# Tuning a minibinder against a DUF721 domain-containing protein

The target is a DUF721 domain-containing protein: MRRSETIRLGDLVRQAIKENNLQDGLDADRIKTIWAEETGEHIAKLTKEIVFDKGKLYVSIKSSSIVRNEILLIRNELVKRINARLGRKFVKEIIVR

The starting binder is a 75-residue minibinder: MSEERRRITAELLELFRIIFSPGVLRHIRRLRSEEKKRQWIRILRELARLLRKYAGPGADEEVRKAEELVRELEA

Predicted structure:
């Protein structure tokens, strides 16, 4: 089976990420994609900016009080969905600004 | 192209995406330790080799980027 080379390379990459504490940065980068997938293209297009800092996910919504209120209503469920995709409790709360 | 080759190629491209994510790439470019630089050079060279082996011309840009980063680390 030819997959042993890729398994070994994958292990080296994952070990390097762990040794250098890069997982938080990698997960913060992934949140932008996860947000779009979990909220859908319409909400993603209305999301002006996404910033992650110290467990807080700041999202800026373009001029739509309806979408802003919808996010506020479901934000605890969105936190759960994002963390499930990340495989750990990384996001503590979503802050709509 | 066989299904195994396609699976291997997809795995290699995922490793490329991880390494070239903003946070990881920033870390690599800021390395001061020669030992850590050599570790990443080894990883990047093996990634380029395997991408050539399994993905061929379809990953030429990824191979080019990996090799450019190796040159940056060696400079």

Every structure and binding outcome here comes from prediction, not measurement.

## 1. S21K and P22N

Do these binder mutations push affinity up or down?

Result: Predicted affinity goes sharply down.

In the parent sequence, binder Ser21 sits in a loop and brushes target Leu26 and Asp29, while binder Pro22 opens helix 2 against that same aspartate. Neither replacement keeps a steady contact. Losing proline's rigidity may also loosen the turn, though the two mutations cannot be separated.

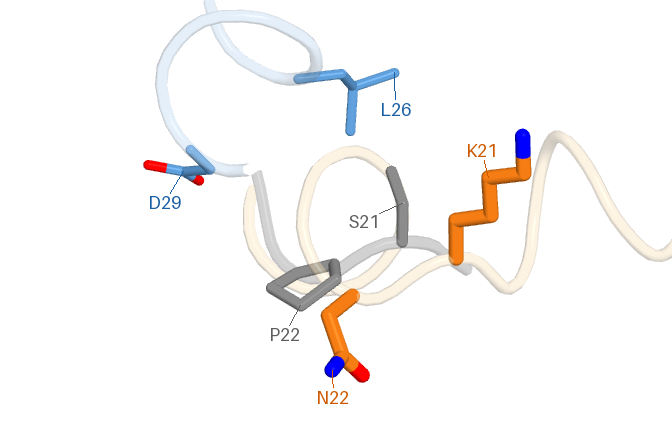
S21K and P22N near target Leu26 and Asp29, with old side chains gray, new ones orange and target residues blue. Each close-up shows one of several predicted models, with close polar atoms joined by dashes; the text counts only contacts that most of the models share.

## 2. L12Q, L47Q and Y54H

Does this trio help or hurt?

Result: It hurts predicted binding badly.

In the parent, binder Leu12 rests on target Thr6, and binder Leu47 on target Leu9. Binder Tyr54 lies against target Arg2 and hydrogen-bonds to target Glu5. The variant cannot be placed reliably on the target, plausibly because the more polar side chains remove hydrophobic surface from helices 1 and 3.

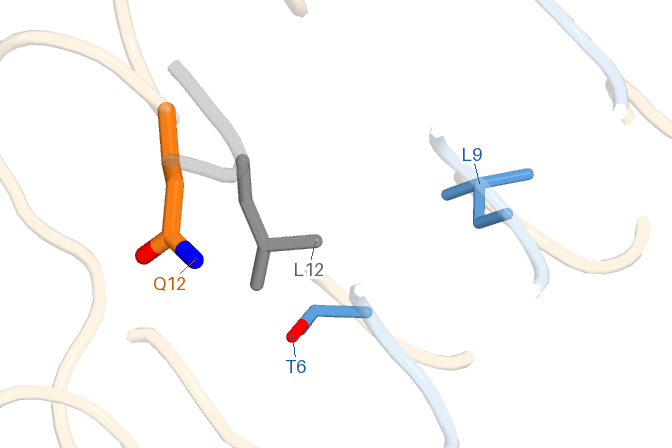
L12Q near target Thr6 and Leu9, with the variant overlaid on the parent's pose.

## 3. L25A, H27S and D60A

Do these mutations impair binding?

Result: Yes, modelled binding is severely impaired.

Binder His27, on helix 2, touches target Asn20 and Leu22, whereas serine reaches only the leucine. Binder Val24 also loses target Leu22, although new contacts appear elsewhere. Binder positions 25 and 60 have no steady target contact before or after, so any effect there is probably indirect.

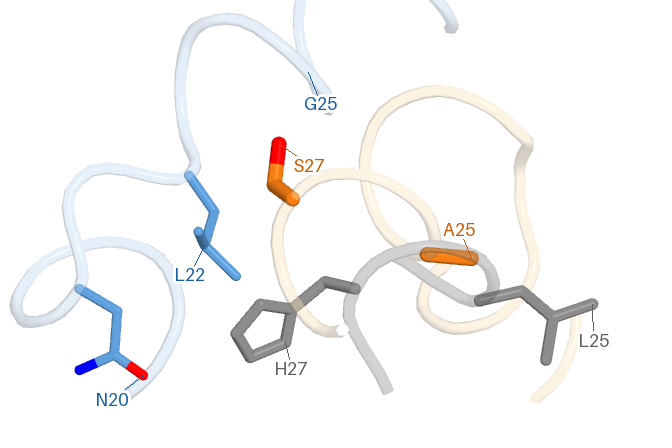
H27S and L25A, shown with target Asn20, Leu22 and Gly25.

## 4. I8A, L15D and G23H

Does this combination favor binding or disfavor it?

Result: It favors predicted binding, and the variant becomes the parent sequence.

On helix 2, binder His23 keeps glycine's backbone hydrogen bond to target Asp29 and adds packing against target Leu22 and Gly25. Helix 1 gives up contacts: binder Ala8 loses target Arg2, and binder Asp15 keeps target Val13 but loses target Leu9 and Gly10. The added packing is a plausible source of the gain, but no mutation is tested alone.

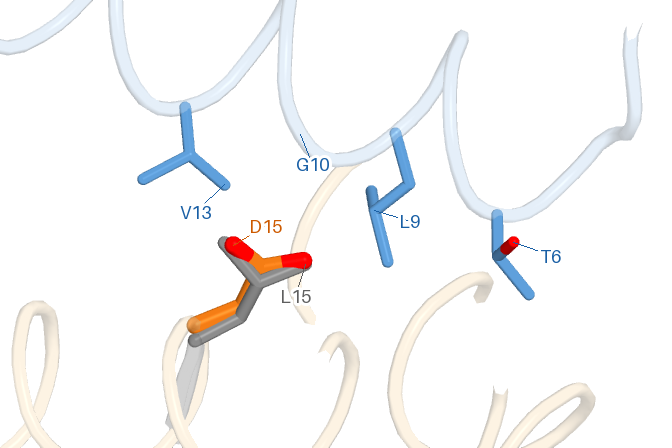
L15D beside target Thr6, Leu9, Gly10 and Val13.

## 5. A8I and H23Y

Would this variant bind any differently from the parent sequence?

Result: Yes, it is predicted to bind more weakly.

Binder Tyr23 keeps histidine's contacts, and binder Ile8 reaches target Arg3 and Thr6. The losses lie elsewhere: binder Pro22 leaves target Asp29, and binder Tyr54 stops packing against target Glu5 and Thr6. The larger side chains may shift how the binder sits.

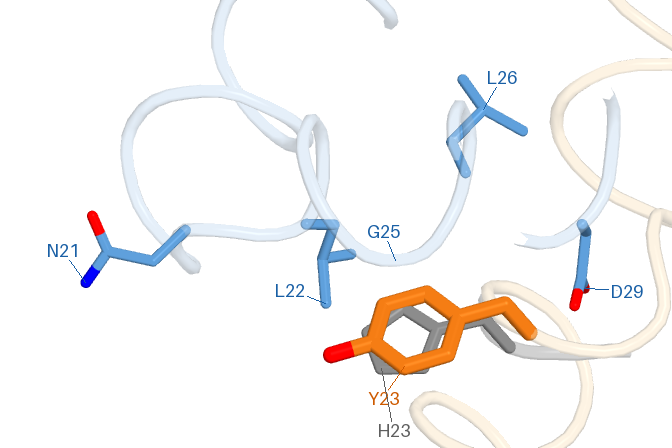
H23Y beside target Leu22, Gly25 and Asp29.

## 6. H23K, L47M and R49L

Is this a favorable change for binding?

Result: No, the prediction is unfavorable.

Binder Lys23 touches only target Gly25, losing target Leu22 and the backbone hydrogen bond to target Asp29. On helix 3, binder Met47 still meets target Leu9, but binder Leu49 cannot replace arginine's salt bridge to target Glu5. Either loss could contribute.

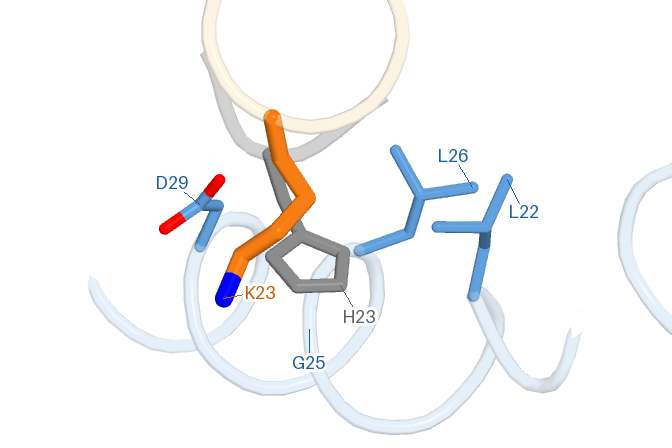
H23K with target Leu22, Gly25 and Asp29.

## 7. H27Y, W40R and L50N

Which way do these mutations move affinity?

Result: Far down, according to the prediction.

The variant has no dependable pose. In the parent, binder His27 meets target Asn20 and Leu22, binder Trp40 covers target Ala16, and binder Leu50 lies against target Glu5, Thr6 and Leu9. Arginine and asparagine probably suit this hydrophobic face of helix 3 poorly.

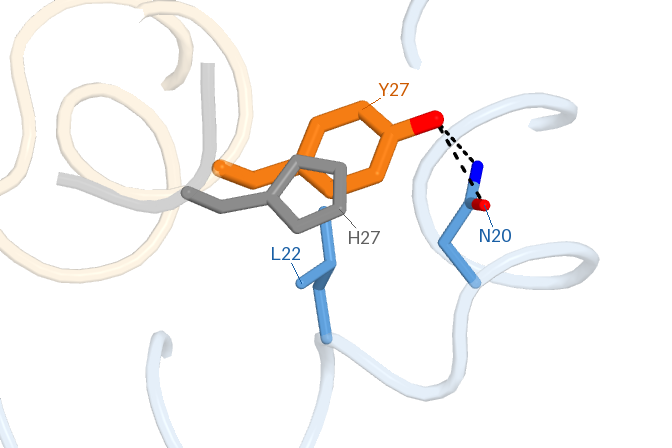
H27Y near target Asn20 and Leu22.

## 8. D15L, H27S and E61A

Do these changes help or hurt?

Result: Neither, as predicted binding stays about the same.

Binder Leu15 regains target Leu9 and Gly10, binder Ser27 loses target Asn20, and binder position 61, on helix 4, stays out of steady contact. The effects may cancel or simply be small. H27S is tolerated here, which casts suspicion on L25A or D60A in variant 3, although the parent differs.

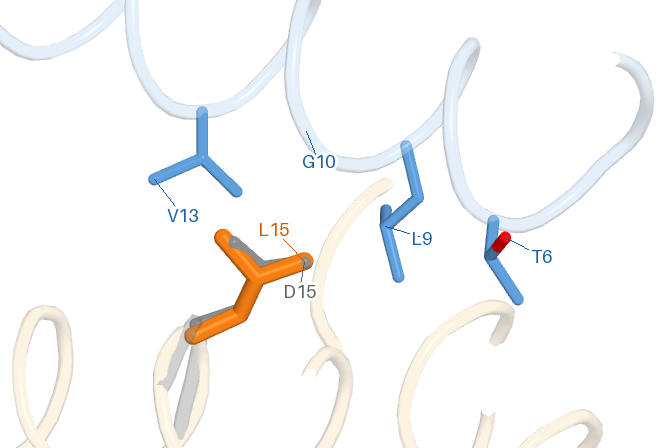
D15L beside target Leu9, Gly10 and Val13.

## 9. H23Y and H27Y

Does a pair of tyrosines impair binding?

Result: No, computed binding is left essentially intact.

Binder Tyr23 preserves histidine's contacts. Binder Tyr27 still lies against target Asn20 and Leu22 and hydrogen-bonds to the asparagine, while binder Val24 loses the leucine. Both sites seem to have room for a larger ring here, with no net benefit.

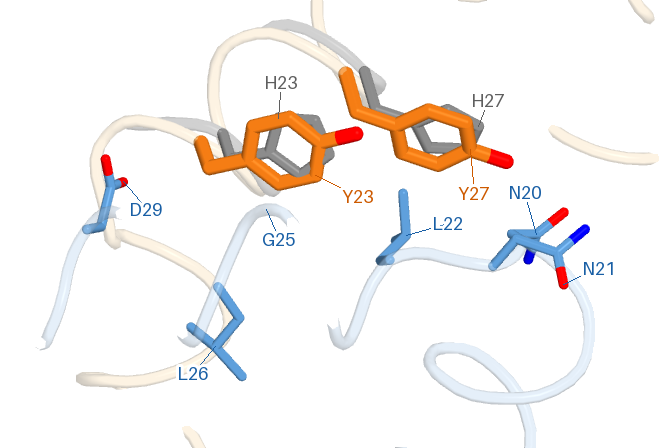
H23Y and H27Y along target Asn20, Leu22, Gly25 and Asp29.

## 10. A8I, H27S and I41A

Is binding favored or disfavored by this set?

Result: Neither, it seems from the prediction.

Binder Ile8 gains packing against target Arg3 and Thr6, but binder Arg7 now sits near that like-charged arginine. Binder Ser27 loses target Asn20, and binder Tyr54 loses packing against target Glu5 and Thr6. Binder position 41 makes no lasting target contact in either form.

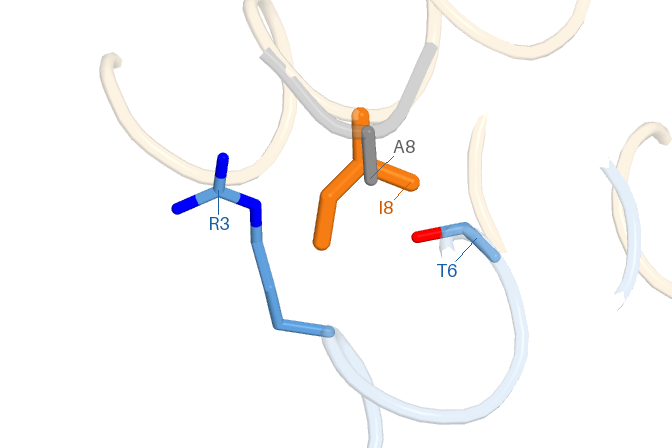
A8I beside target Arg3 and Thr6.

## 11. A8I and H27S

Would these two alone make binding differ from the parent sequence's?

Result: No, essentially no difference is predicted.

Binder Ile8 rests on target Thr6 as binder Glu11 loses its hydrogen bond there, and binder Ser27 keeps only target Leu22. Comparison with variant 10 suggests that I41A matters little. Binder Tyr54 again loses packing, so that loss alone is unlikely to explain variant 5.

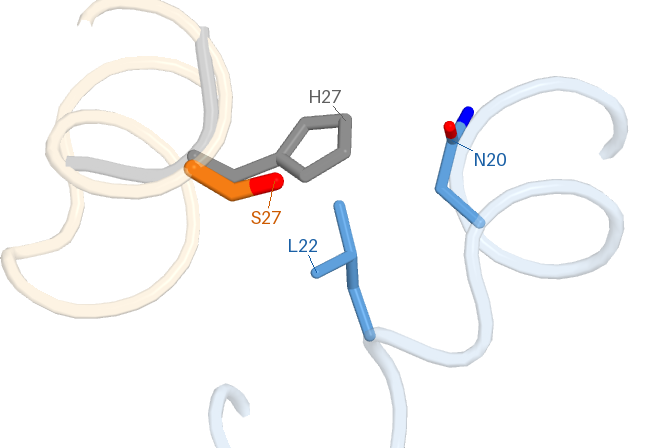
H27S beside target Asn20 and Leu22.

## 12. H23N and L31M

Would you call this pair favorable for binding?

Result: Yes, predicted binding improves, and this variant becomes the parent sequence.

Binder Asn23 gives up target Leu22 but keeps the backbone hydrogen bond to target Asp29. It adds hydrogen bonds to that aspartate and to the backbone of target Gly25, a job that suits its short amide side chain. Nearby, binder Ser21 also bonds to target Asp29, and binder Ile18 gains target Val13.

This network is the likely explanation. Binder Met31 sits in a loop without steady target contact, though an indirect contribution remains possible.

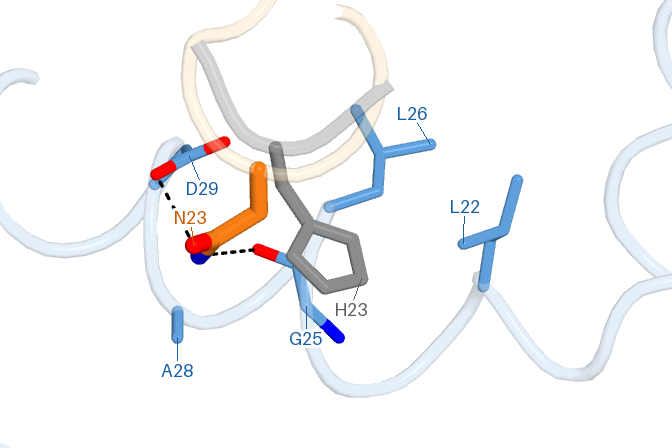
H23N among target Leu22, Gly25, Ala28 and Asp29.

## 13. I18F, N23G and I43L

Does affinity rise or fall with these mutations?

Result: Predicted affinity falls steeply.

No reliable pose emerges. In the parent, binder Ile18 nestles among target Val13, Ile17 and Leu26, where phenylalanine may be too bulky. Glycine removes the amide of binder Asn23, and leucine reshapes binder position 43, which lay against target Leu12. Any of these could be responsible.

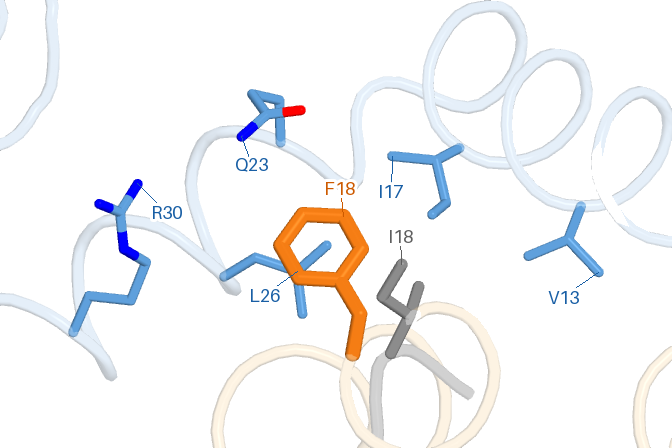
I18F with target Val13, Ile17, Leu26 and Arg30.

## 14. K36R and L47F

Does this pair help or hurt?

Result: Neither, with modelled binding about level.

Binder Lys36 hydrogen-bonds to target Asn20, whereas arginine only grazes target Glu19 and Asn20. Binder Phe47 keeps leucine's contact with target Leu9, suggesting that this site accepts a larger hydrophobic group.

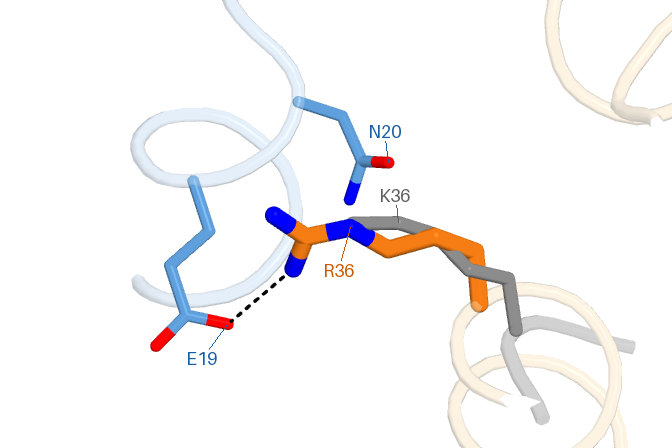
K36R near target Glu19 and Asn20.

## 15. N23G, H27Y and K53I

Is binding impaired by these changes?

Result: Yes, it is predicted to be far weaker.

Binder Gly23 retains only the backbone hydrogen bond to target Asp29, and binder Ser21 loses its bond there. Salt bridges also disappear between binder position 53 and target Glu5, and between binder Glu14 and target Arg30. Binder Tyr27 preserves histidine's contacts, making N23G and K53I the likelier causes.

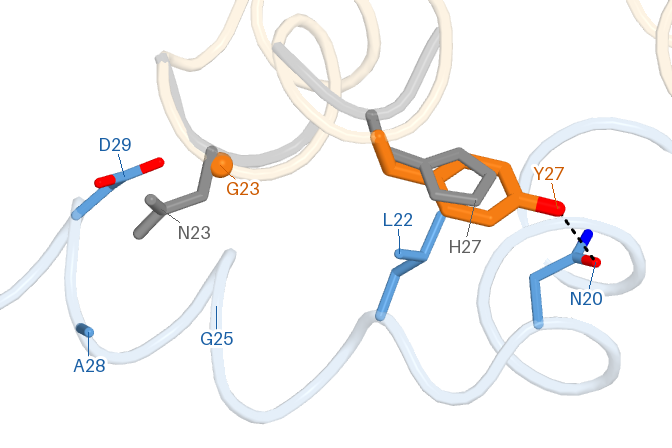
N23G and H27Y with target Asn20, Leu22, Gly25 and Asp29.

## 16. K36R and R49H

Do these mutations favor or disfavor binding?

Result: Apparently neither, as the prediction hardly moves.

This time binder Arg36 keeps the hydrogen bond to target Asn20. Binder His49 loses the salt bridge to target Glu5, which seems dispensable, perhaps because binder Lys53 still pairs with that glutamate.

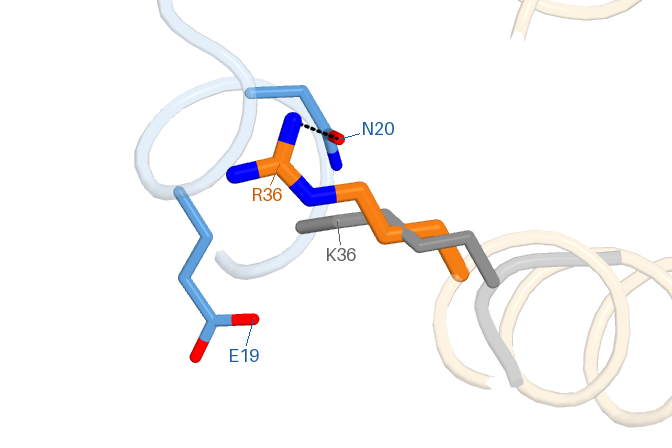
K36R beside target Glu19 and Asn20.

## 17. D15L and N23Y

Would this variant hold the target any differently from the parent sequence?

Result: Yes, it is expected to bind far more weakly.

Binder Leu15 recovers target Leu9 and Gly10, but binder Tyr23 trades asparagine's extra hydrogen bonds for packing against target Leu22. Binder Ile18 loses target Val13 and Ile17, and binder Glu14 loses target Arg30. Since D15L is tolerated in variant 8, losing asparagine is the more probable cause.

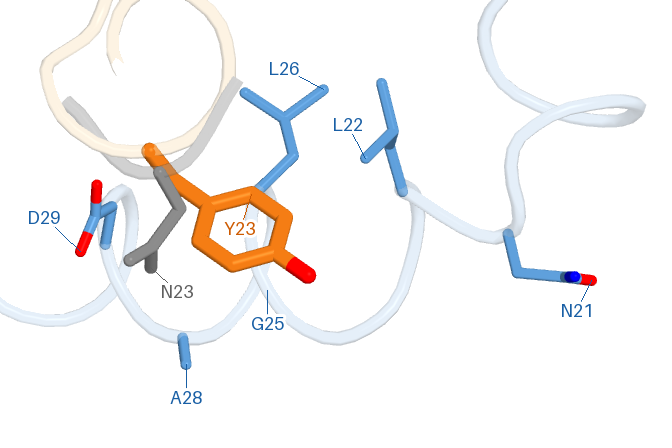
N23Y beside target Leu22, Gly25 and Asp29.

## 18. P22R and K36S

Are these substitutions favorable for binding?

Result: No, the prediction is strongly unfavorable.

In the parent, binder Pro22 rests on target Asp29 and binder Lys36 bonds to target Asn20. The variant's pose is too uncertain to interpret. Serine may be too short to reach, and the parallel with variant 1 suggests that the proline matters, though it is never changed alone.

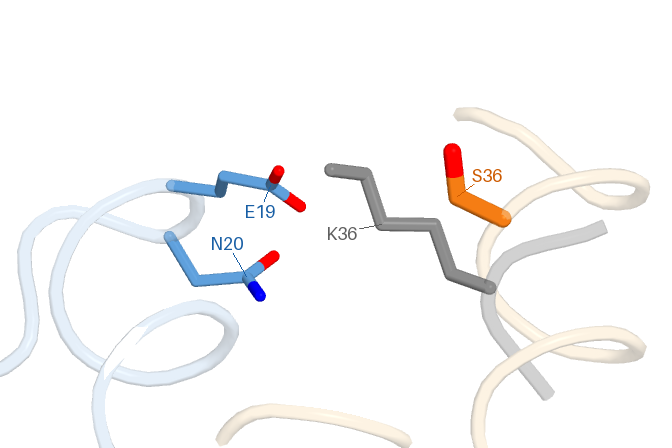
K36S near target Glu19 and Asn20, with the variant overlaid on the parent's pose.

## What this target wants from a binder

The best design is variant 12, which carries I8A, L15D, G23N and L31M and is predicted to bind far better than the start: MSEERRRATAELLEDFRIIFSPNVLRHIRRMRSEEKKRQWIRILRELARLLRKYAGPGADEEVRKAEELVRELEA

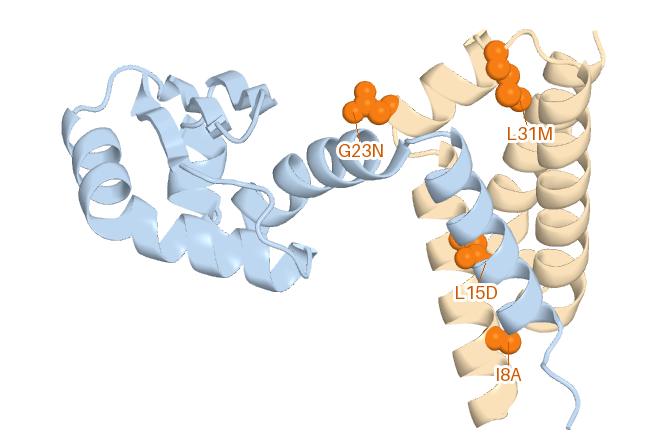
The final complex, with the target pale blue, the binder pale orange and side chains that differ from the start as orange spheres.

The predictions favor a compact polar network around target Gly25 and Asp29, built from binder Asn23 with Ser21 and Pro22 beside it. Every variant that removes this asparagine or the proline fares far worse, always alongside other mutations.

They also favor a hydrophobic face: binder Leu12, Ile18, Trp40, Ile43, Leu47 and Leu50 against target Thr6, Leu9, Leu12, Val13, Ala16, Ile17 and Leu26. Salt bridges from binder Lys53 to target Glu5 and from binder Glu14 to target Arg30 look worth keeping. Binder positions 8, 15, 27 and 49 appear more forgiving, while 36 accepts arginine and 47 accepts phenylalanine.

The predictions argue against polar replacements on the hydrophobic face, against disturbing the turn into helix 2 and, more tentatively, against extra bulk at binder position 18.